# Fitting a nanobody to a greasy helix and a polar strand

The target, a DUF2642 domain-containing protein from Ammoniphilus, offers a site of mixed chemistry. A largely hydrophobic helix lies beside a strand in which polar and greasy side chains alternate. A binder has to cover the oily surface while compensating any polar groups it cuts off from water.

Target sequence: MLAYKSFLDPLVKNHPTLTIHLKDKSVTGDLYNTSANQVVLLVHGGEYHFEVIPYSEIQHIDFRE

Starting nanobody: QVQLQESGGGLVQAGGSLRLSCTTSGRTSRLVVLSWFRQAPGEEREFVGAISTRSGDTYYADSVKGRFTISRDNAKNTFYLQMNSLKTEDTAVYYCAAALHLNILSPPENYNYWGQGTQVTVSS

Predicted structure:
């Protein structure tokens, strides 16, 4: 299985900014952590918060240049 | 605007080795995934393997694990498919491909740019 976790795991230490596209919205934040079933982004807005996104909901991921 | 071009295809005996190259040009800094696919006559394009431009990690279809290796030379804007222990069932047109987005790696529709293909023929 070519899973999102295996692609993202080696990148966690660098905390790259990425945008995760879901069915009807997108979330932009810094890659904070990965787990077996989900990825965690640190989202900067008015307040910092974590977004937890199951891999099953991801349509695709973009990296900031 | 990215251009891909394969080279290195040819005729090789079973058990032999061959290295394919894919040169990339144009606006390549946004590419996230570089991949190899192959297509035998009458078949659909089949995922062979990929390399992450972000981590350098490689991924392979089960049918080629242990025999094929993907590598990348950033200074030459080139990535490679080293094929060892070739079998007659490896006979196909091999394509390189590139994606701007991270998606599931195996579907060909997830790739934005494609080369023209190079023929690999493995004789018994």
């Amino acid at each position: 299985m070519l899973a999102y976790k295996s692609f993202l795991d080696p990148l966690v230490k660098n905390h790259p900014t990425l945008t995760i596209h879901l069915k009807d919205k997108s979330v932009t934040g810094d890659l904070y952590n990965t787990s077996a079933n989900q990825v965690v982004l640190l989202v900067h807005g008015g307040e910092y918060h974590f977004e937890v996104i199951p891999y099953s909901e991801i349509q695709h991921i973009d990296f900031r240049e | 605007q990215v251009q891909l071009q394969e080279s290195g295809g040819g005729l090789v005996q079973a058990g032999g080795s061959l290295r394919l190259s894919c040169t990339t040009s144009g606006r390549t800094s946004r590419l996230v995934v570089l991949s190899w696919f192959r297509q035998a006559p009458g078949e659909e394009r089949e995922f062979v393997g990929a390399i992450s431009t972000r981590s350098g990690d490689t991924y392979y279809a089960d049918s080629v694990k242990g025999r094929f290796t993907i590598s990348r030379d950033n200074a030459k804007n080139t990535f490679y498919l080293q094929m060892n222990s070739l079998k007659t069932e490896d006979t196909a047109v091999y394509y390189c491909a590139a994606a701007l987005h991270l998606n599931i790696l195996s579907p060909p529709e997830n790739y934005n740019y494609w080369g023209q293909g190079t023929q690999v023929t493995v004789s018994s």

Residues are numbered sequentially along each chain, without an antibody numbering scheme. All substitutions are in the binder, and each step is compared with the baseline, the best design so far. However plausible they look, the structures and binding effects here are computed predictions, and none has been measured.

## Step 1: Valine 32 to methionine

Changing valine 32 to methionine in the CDR1 loop sends predicted affinity sharply down. Val32 rests against the target's Phe7 and Phe63, whereas the variant cannot be placed reliably on the target. The longer side chain may not fit beside these rings.

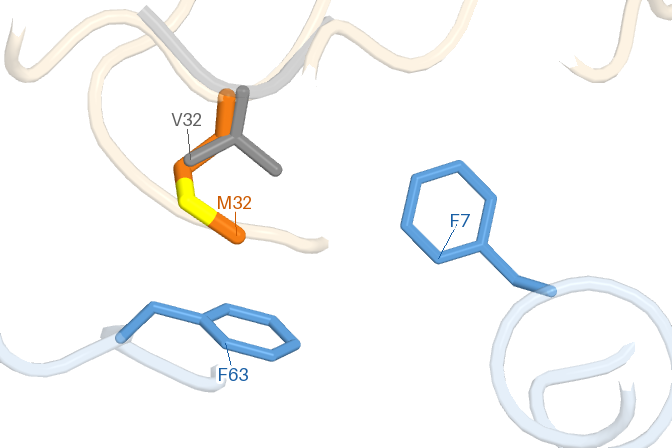
Valine 32 to methionine near target Phe7 and Phe63, with the old side chain gray, the new one orange and target residues blue. Dashes in these pictures mark polar contacts in a single prediction; the text goes by what most predictions agree on, which may be fewer bonds.

## Step 2: Leucine 100 to isoleucine, leucine 102 to aspartate

With leucine 100 changed to isoleucine and leucine 102 to aspartate in CDR3, predicted binding drops steeply. Leu100 only grazes the target's Asp62, but Leu102 nestles among target Tyr4, Phe7, Leu8 and Ile61, and shares a backbone hydrogen bond with Ile61. The variant yields no trustworthy complex. Burying a charge in that greasy pocket is the likely problem, though the substitutions are not separated.

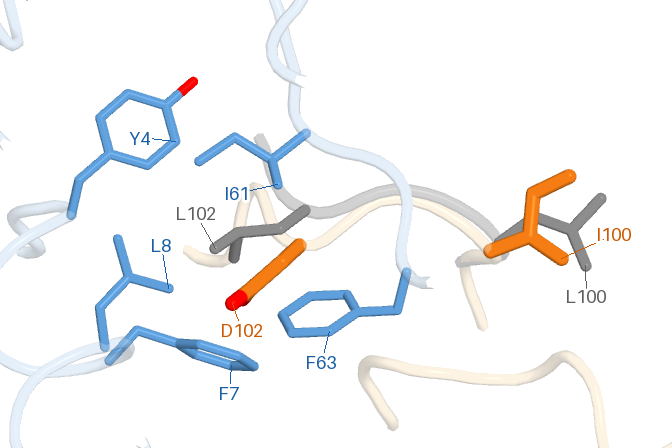
Leucine 100 to isoleucine and leucine 102 to aspartate, overlaid on the baseline pose near target Tyr4, Phe7, Leu8 and Ile61.

## Step 3: Asparagine 103 to alanine

Set against the baseline, the asparagine 103 to alanine variant comes out ahead in predicted affinity. In CDR3, Asn103 hydrogen-bonds to the target's Tyr4 and the backbone of Gln59, and touches His60. Alanine keeps only the His60 contact. Elsewhere, binder Leu102 gains target Phe63, while binder Tyr59 loses target Leu2.

Perhaps those hydrogen bonds do not repay the cost of stripping water from the amide. Ala103 joins the baseline.

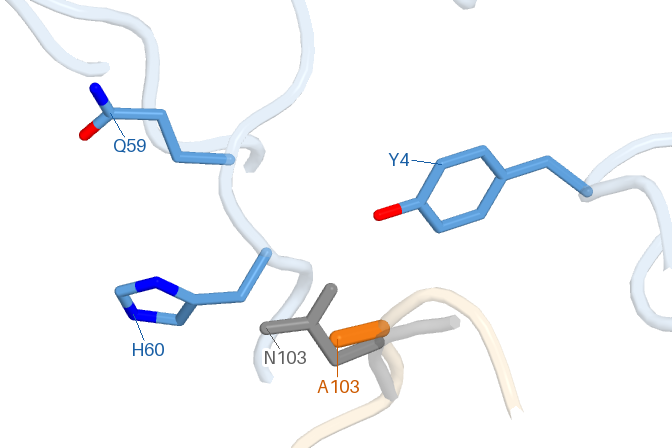
Asparagine 103 to alanine, beside target Tyr4, Gln59 and His60.

## Step 4: Histidine 101 to leucine

Histidine 101 to leucine, within CDR3, is predicted to strongly disfavor binding. His101 lies against the target's His60 and Asp62 and hydrogen-bonds to the latter. With leucine, no dependable binding arrangement emerges, suggesting that this part of the strand needs a polar partner.

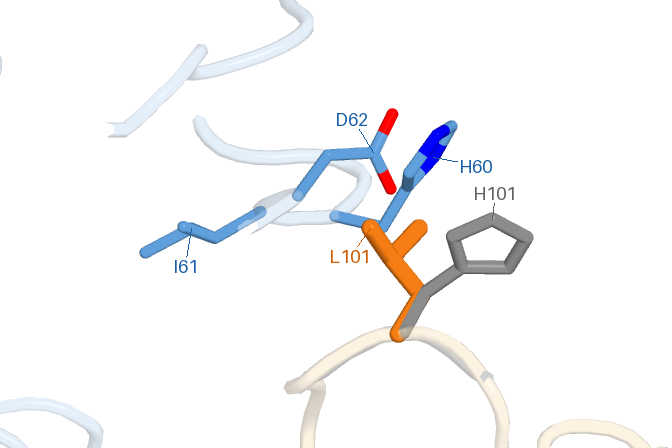
Histidine 101 to leucine, overlaid on the baseline pose near target His60, Ile61 and Asp62.

## Step 5: Arginine 54 to tyrosine

The bottom line on arginine 54 to tyrosine, in CDR2, is much poorer predicted binding. Arg54 touches the target's Leu11, and tyrosine keeps that contact while adding Phe63. The contacts do not explain the loss, although a rigid ring may be a poor replacement for a flexible, charged chain.

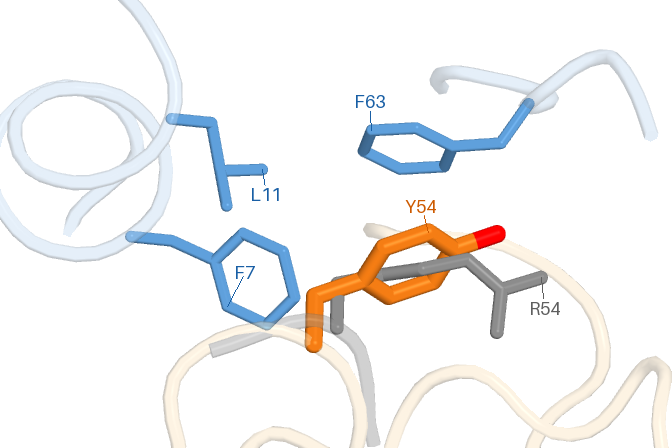
Arginine 54 to tyrosine, near target Phe7, Leu11 and Phe63.

## Step 6: Aspartate 57 to valine, isoleucine 104 to aspartate

All told, the variant combining aspartate 57 to valine with isoleucine 104 to aspartate is predicted to bind more strongly. In CDR2, Asp57 hardly reaches the target's Pro10, while valine sits against both Phe7 and Pro10. In CDR3, Ile104 touches target Met1 and Tyr4, while aspartate touches Met1 and Leu2 and hydrogen-bonds to the Met1 backbone.

Other contacts shift too. The binder's framework residue Phe47 meets target Met1, binder Tyr59 trades target Ser6 for Met1 and Ala3, and binder Val32 loses target Phe7. Better cover for the helix and a polar hold on the target's N-terminus could each contribute. Both substitutions are carried forward.

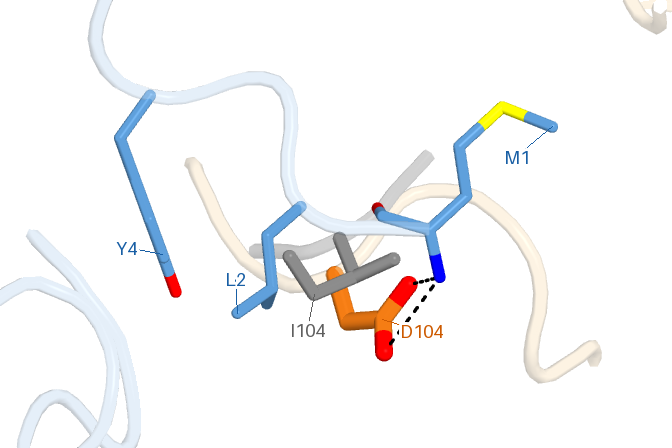
Isoleucine 104 to aspartate, beside target Met1, Leu2 and Tyr4.

## Step 7: Serine 55 to methionine

Serine 55 to methionine, in CDR2, registers a large fall in predicted affinity. Serine sits against the target's Pro10, whereas methionine meets Leu11 instead, and binder Arg54 picks up target Phe63. A long side chain may be hard to accommodate this close to the helix.

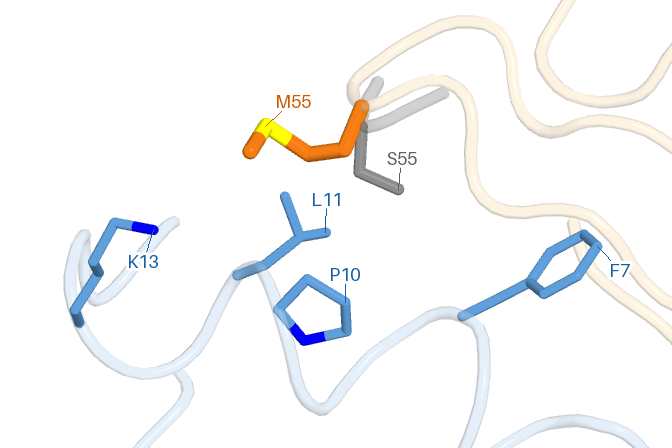
Serine 55 to methionine, near target Phe7, Pro10, Leu11 and Lys13.

## Step 8: Valine 57 to threonine, histidine 101 to arginine

With valine 57 changed to threonine and histidine 101 to arginine, predicted binding stays put. Threonine keeps the target's Phe7 and exchanges Pro10 for Ser6. Arginine replaces the hydrogen bond to target Asp62 with a salt bridge and adds a hydrogen bond to His60. The changes could be individually neutral or could cancel, and neither is kept.

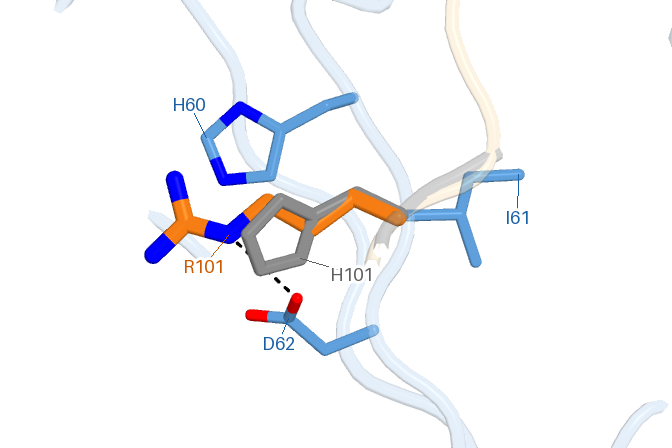
Histidine 101 to arginine, facing target His60, Ile61 and Asp62.

## Step 9: Tyrosine 59 to arginine

The modelled affinity of the tyrosine 59 to arginine variant comes out ahead of the baseline. At this CDR2 position, arginine preserves tyrosine's contacts with the target's Met1, Ala3 and Phe7 and adds a hydrogen bond to Ser6. Binder Arg54 also gains target Phe63, and binder Leu105 gains target Met1.

Arginine's hydrocarbon stem plausibly stands in for the ring while its tip reaches a polar partner. Arg59 enters the baseline.

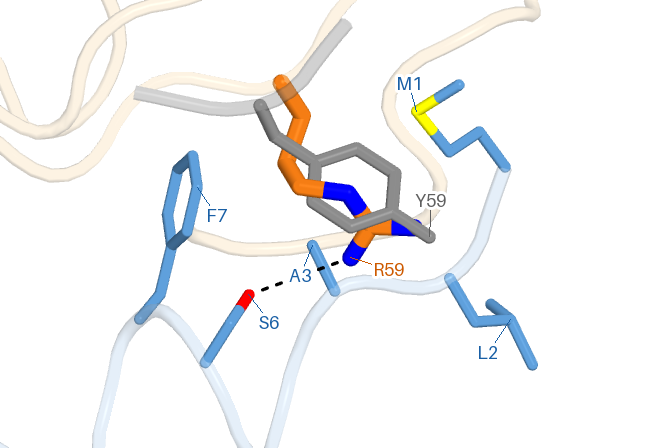
Tyrosine 59 to arginine, near target Met1, Ala3, Ser6 and Phe7.

## Step 10: Arginine 54 to lysine, leucine 105 to tyrosine

Together, arginine 54 to lysine and leucine 105 to tyrosine heavily disfavor predicted binding. Lysine retains the target's Leu11 and Phe63. In CDR3, Leu105 touches target Met1, Ala3 and Phe7 and shares a backbone hydrogen bond with Met1, but tyrosine merely brushes Leu2 and Ala3. Binder Phe47 and Arg59 also lose target Met1, and Arg59 loses Ala3, so the bulky ring may be dislodging the N-terminus.

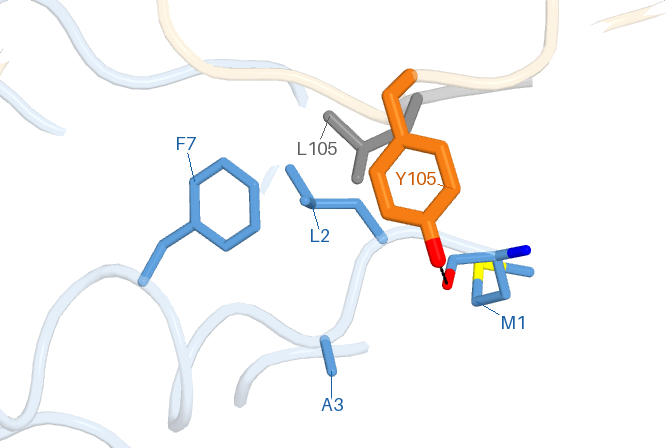
Leucine 105 to tyrosine, near target Met1, Leu2, Ala3 and Phe7.

## Step 11: Valine 33 to glutamate, leucine 102 to valine

The verdict on valine 33 to glutamate with leucine 102 to valine is far poorer predicted binding. Val33, in CDR1, touches the target's Phe7, which also lines the pocket holding binder Leu102. The variant has no reliably modelled position on the target. A charge beside the ring, an underfilled pocket or both could be responsible.

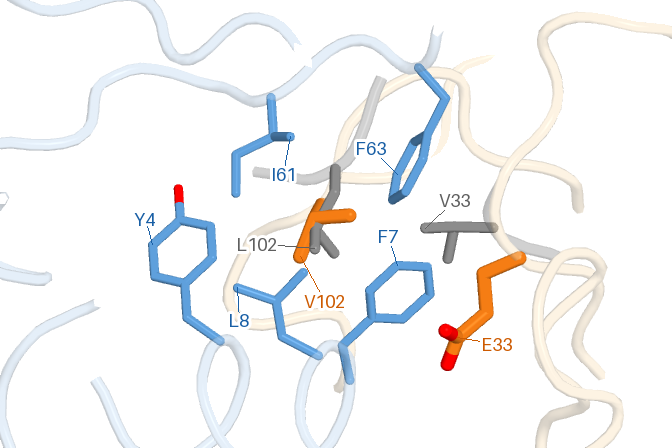
Valine 33 to glutamate and leucine 102 to valine, with target Tyr4, Phe7, Leu8 and Ile61.

## Step 12: Serine 52 to aspartate, arginine 54 to tyrosine

Overall, the variant pairing serine 52 to aspartate with arginine 54 to tyrosine is expected to bind much more weakly. In the baseline's CDR2, Ser52 meets target Phe7, and Arg54 meets target Leu11 and Phe63. The variant gives no convincing complex. Tyr54 is already harmful alone in step 5, so this pair cannot reveal aspartate's share.

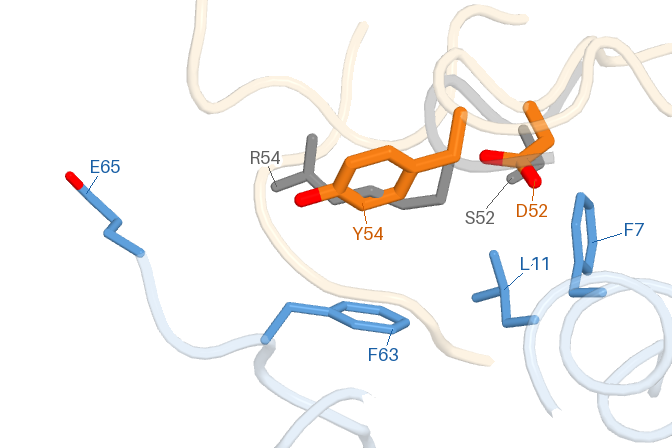
Serine 52 to aspartate and arginine 54 to tyrosine, with target Phe7, Leu11, Phe63 and Glu65.

## Step 13: Serine 52 to aspartate

Serine 52 to aspartate alone moves predicted affinity down. Both residues touch the target's Phe7, but aspartate is larger and costlier to remove from water, which probably makes it a worse neighbor for the ring. The loss is milder than in step 12, consistent with Tyr54 adding to the damage there.

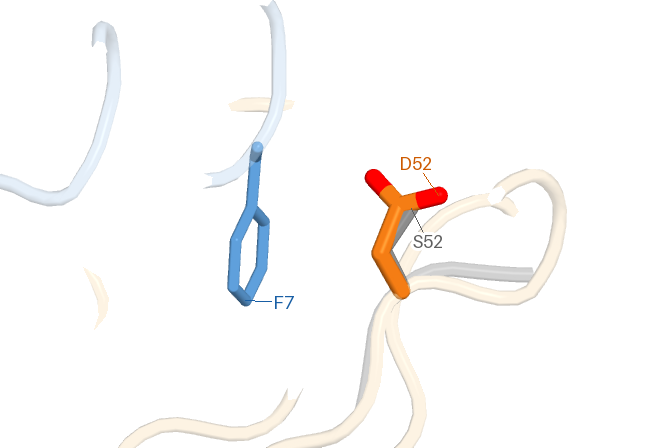
Serine 52 to aspartate, beside target Phe7.

## Step 14: Serine 55 to glutamate

On changing serine 55 to glutamate, predicted binding goes down. Glutamate keeps serine's contacts with the target's Pro10 and Leu11 and even adds a salt bridge to Lys13. Surface salt bridges often earn little, and since methionine also fares badly here, the position seems to prefer a small residue.

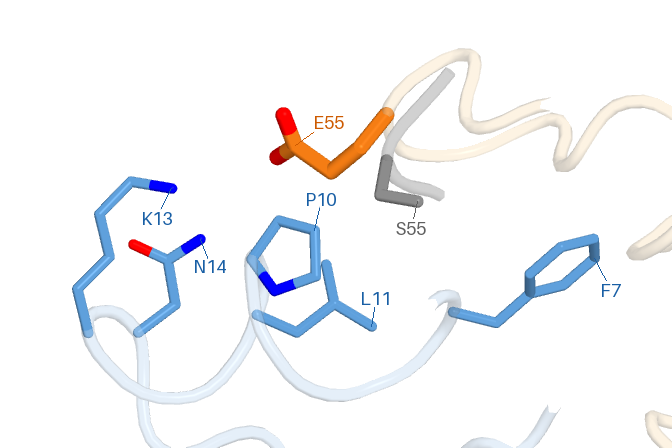
Serine 55 to glutamate, near target Pro10, Leu11, Lys13 and Asn14.

## Step 15: Arginine 54 to lysine

Against the baseline, the arginine 54 to lysine variant comes out even in computed affinity and is not adopted. Both side chains lie along the target's Leu11 and Phe63, so either flexible, positive residue appears to serve. This points to Tyr105 as the main liability in step 10.

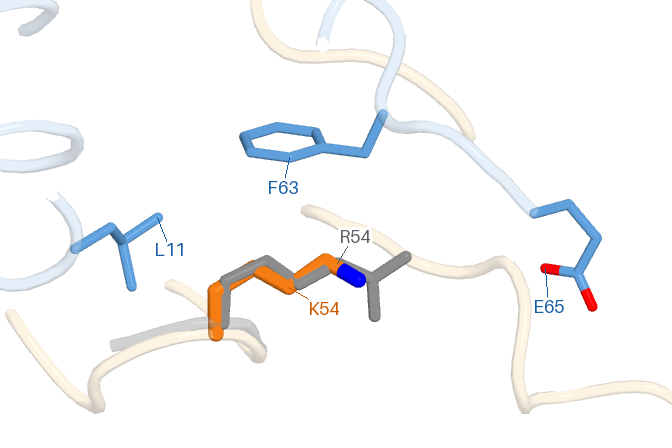
Arginine 54 to lysine, near target Leu11, Phe63 and Glu65.

## Step 16: Isoleucine 51 to threonine

Isoleucine 51 to threonine, within CDR2, has a neutral influence on predicted binding. Either residue makes only glancing contact with the target's Phe7, which is probably why the change in polarity matters little. The baseline keeps isoleucine.

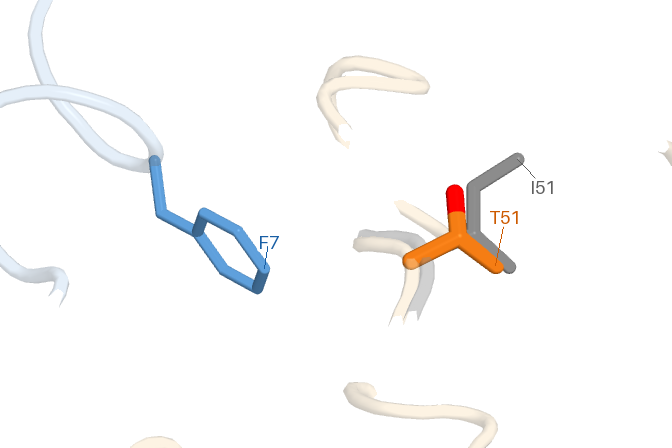
Isoleucine 51 to threonine, with target Phe7.

## Step 17: Histidine 101 to arginine

The upshot of histidine 101 to arginine alone is essentially unaffected predicted binding. Arginine again turns the hydrogen bond to target Asp62 into a salt bridge and hydrogen-bonds to His60. Read alongside leucine in step 4, this suggests that a hydrogen-bond donor matters here, while a full charge adds little. His101 stays.

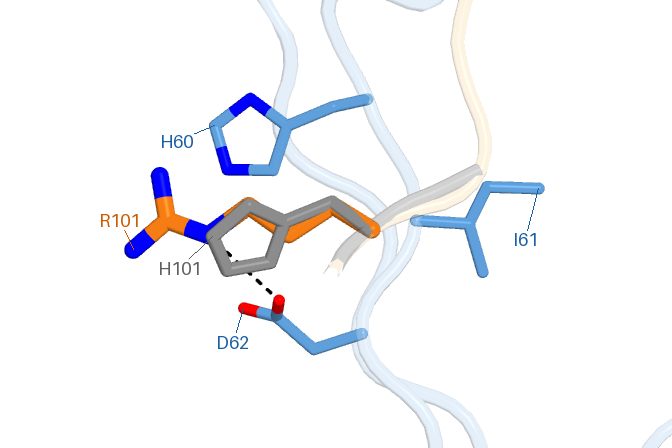
Histidine 101 to arginine, beside target His60, Ile61 and Asp62.

## Step 18: Arginine 54 to valine, leucine 102 to tyrosine

All told, the variant with arginine 54 to valine and leucine 102 to tyrosine is predicted to bind more weakly. Valine still touches the target's Leu11 and Phe63. Tyrosine keeps target Tyr4, Phe7, Leu8 and the backbone bond to Ile61, but leans on Phe63 in place of Ile61, and binder Val32 loses Phe63. Crowding in the pocket or the missing charge at binder position 54 could each explain the decline.

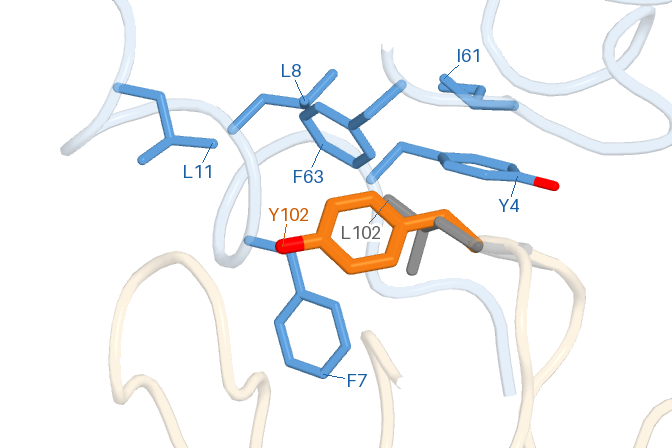
Leucine 102 to tyrosine, among target Tyr4, Phe7, Leu8, Ile61 and Phe63.

## Step 19: Serine 52 to threonine

Serine 52 to threonine pushes predicted affinity far down. Contact with the target's Phe7 survives, but binder Phe47 and Arg59 lose target Met1, and binder Val57 loses target Ser6. Since aspartate also hurts here, space may be so tight that even an extra methyl group disturbs the surrounding interface.

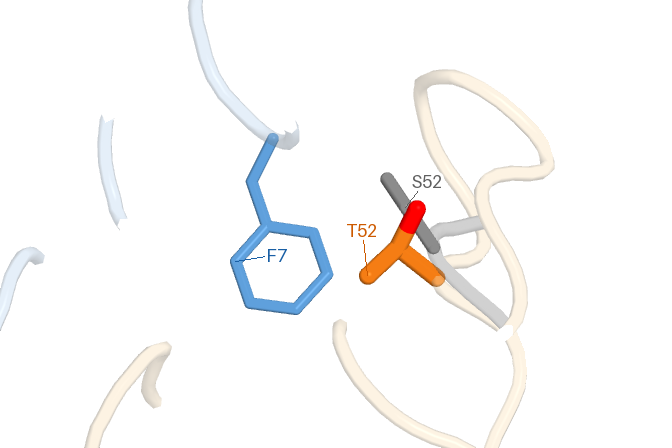
Serine 52 to threonine, beside target Phe7.

## What this target wants from a binder

The best design is the baseline reached in step 9, carrying Val57, Arg59, Ala103 and Asp104. It is predicted to bind far better than the starting nanobody, and its interface is modelled with confidence.

Final sequence: QVQLQESGGGLVQAGGSLRLSCTTSGRTSRLVVLSWFRQAPGEEREFVGAISTRSGVTRYADSVKGRFTISRDNAKNTFYLQMNSLKTEDTAVYYCAAALHLADLSPPENYNYWGQGTQVTVSS

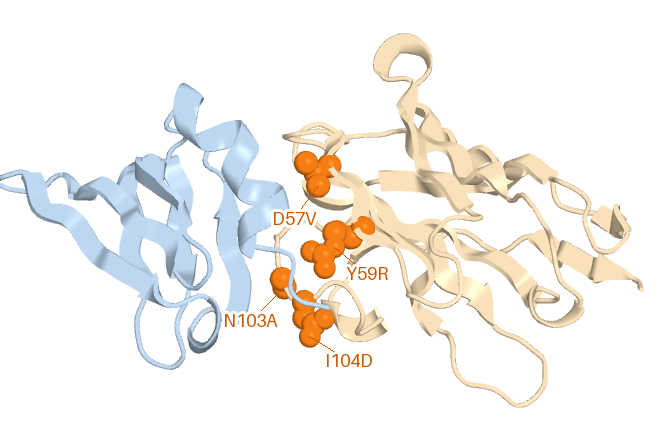
The final complex, with the target pale blue, the binder pale orange and side chains that differ from the start as orange spheres.

The predictions favor a close, mostly hydrophobic fit around the target's Phe7. The binder supplies Leu102 in the pocket between helix and strand, compact valines at 32, 33 and 57, and small serines at 52 and 55. Every replacement of Leu102 comes with another substitution, so its importance is inferred.

Around this core, they favor a flexible positive residue at binder position 54, histidine or arginine at 101 facing target Asp62, and alanine over asparagine at 103. The target's N-terminal stretch is held by the binder's Arg59, Asp104 and Leu105, with help from Phe47 and a hydrogen bond from Ser106.

The modelled results argue against extra bulk at binder positions 32, 52 and 55, tyrosine at 54 and probably 105, leucine at 101, and acidic side chains against target Phe7. An added hydrogen bond or salt bridge is no guarantee of better predicted binding, because the side chain carrying it also has to suit the space.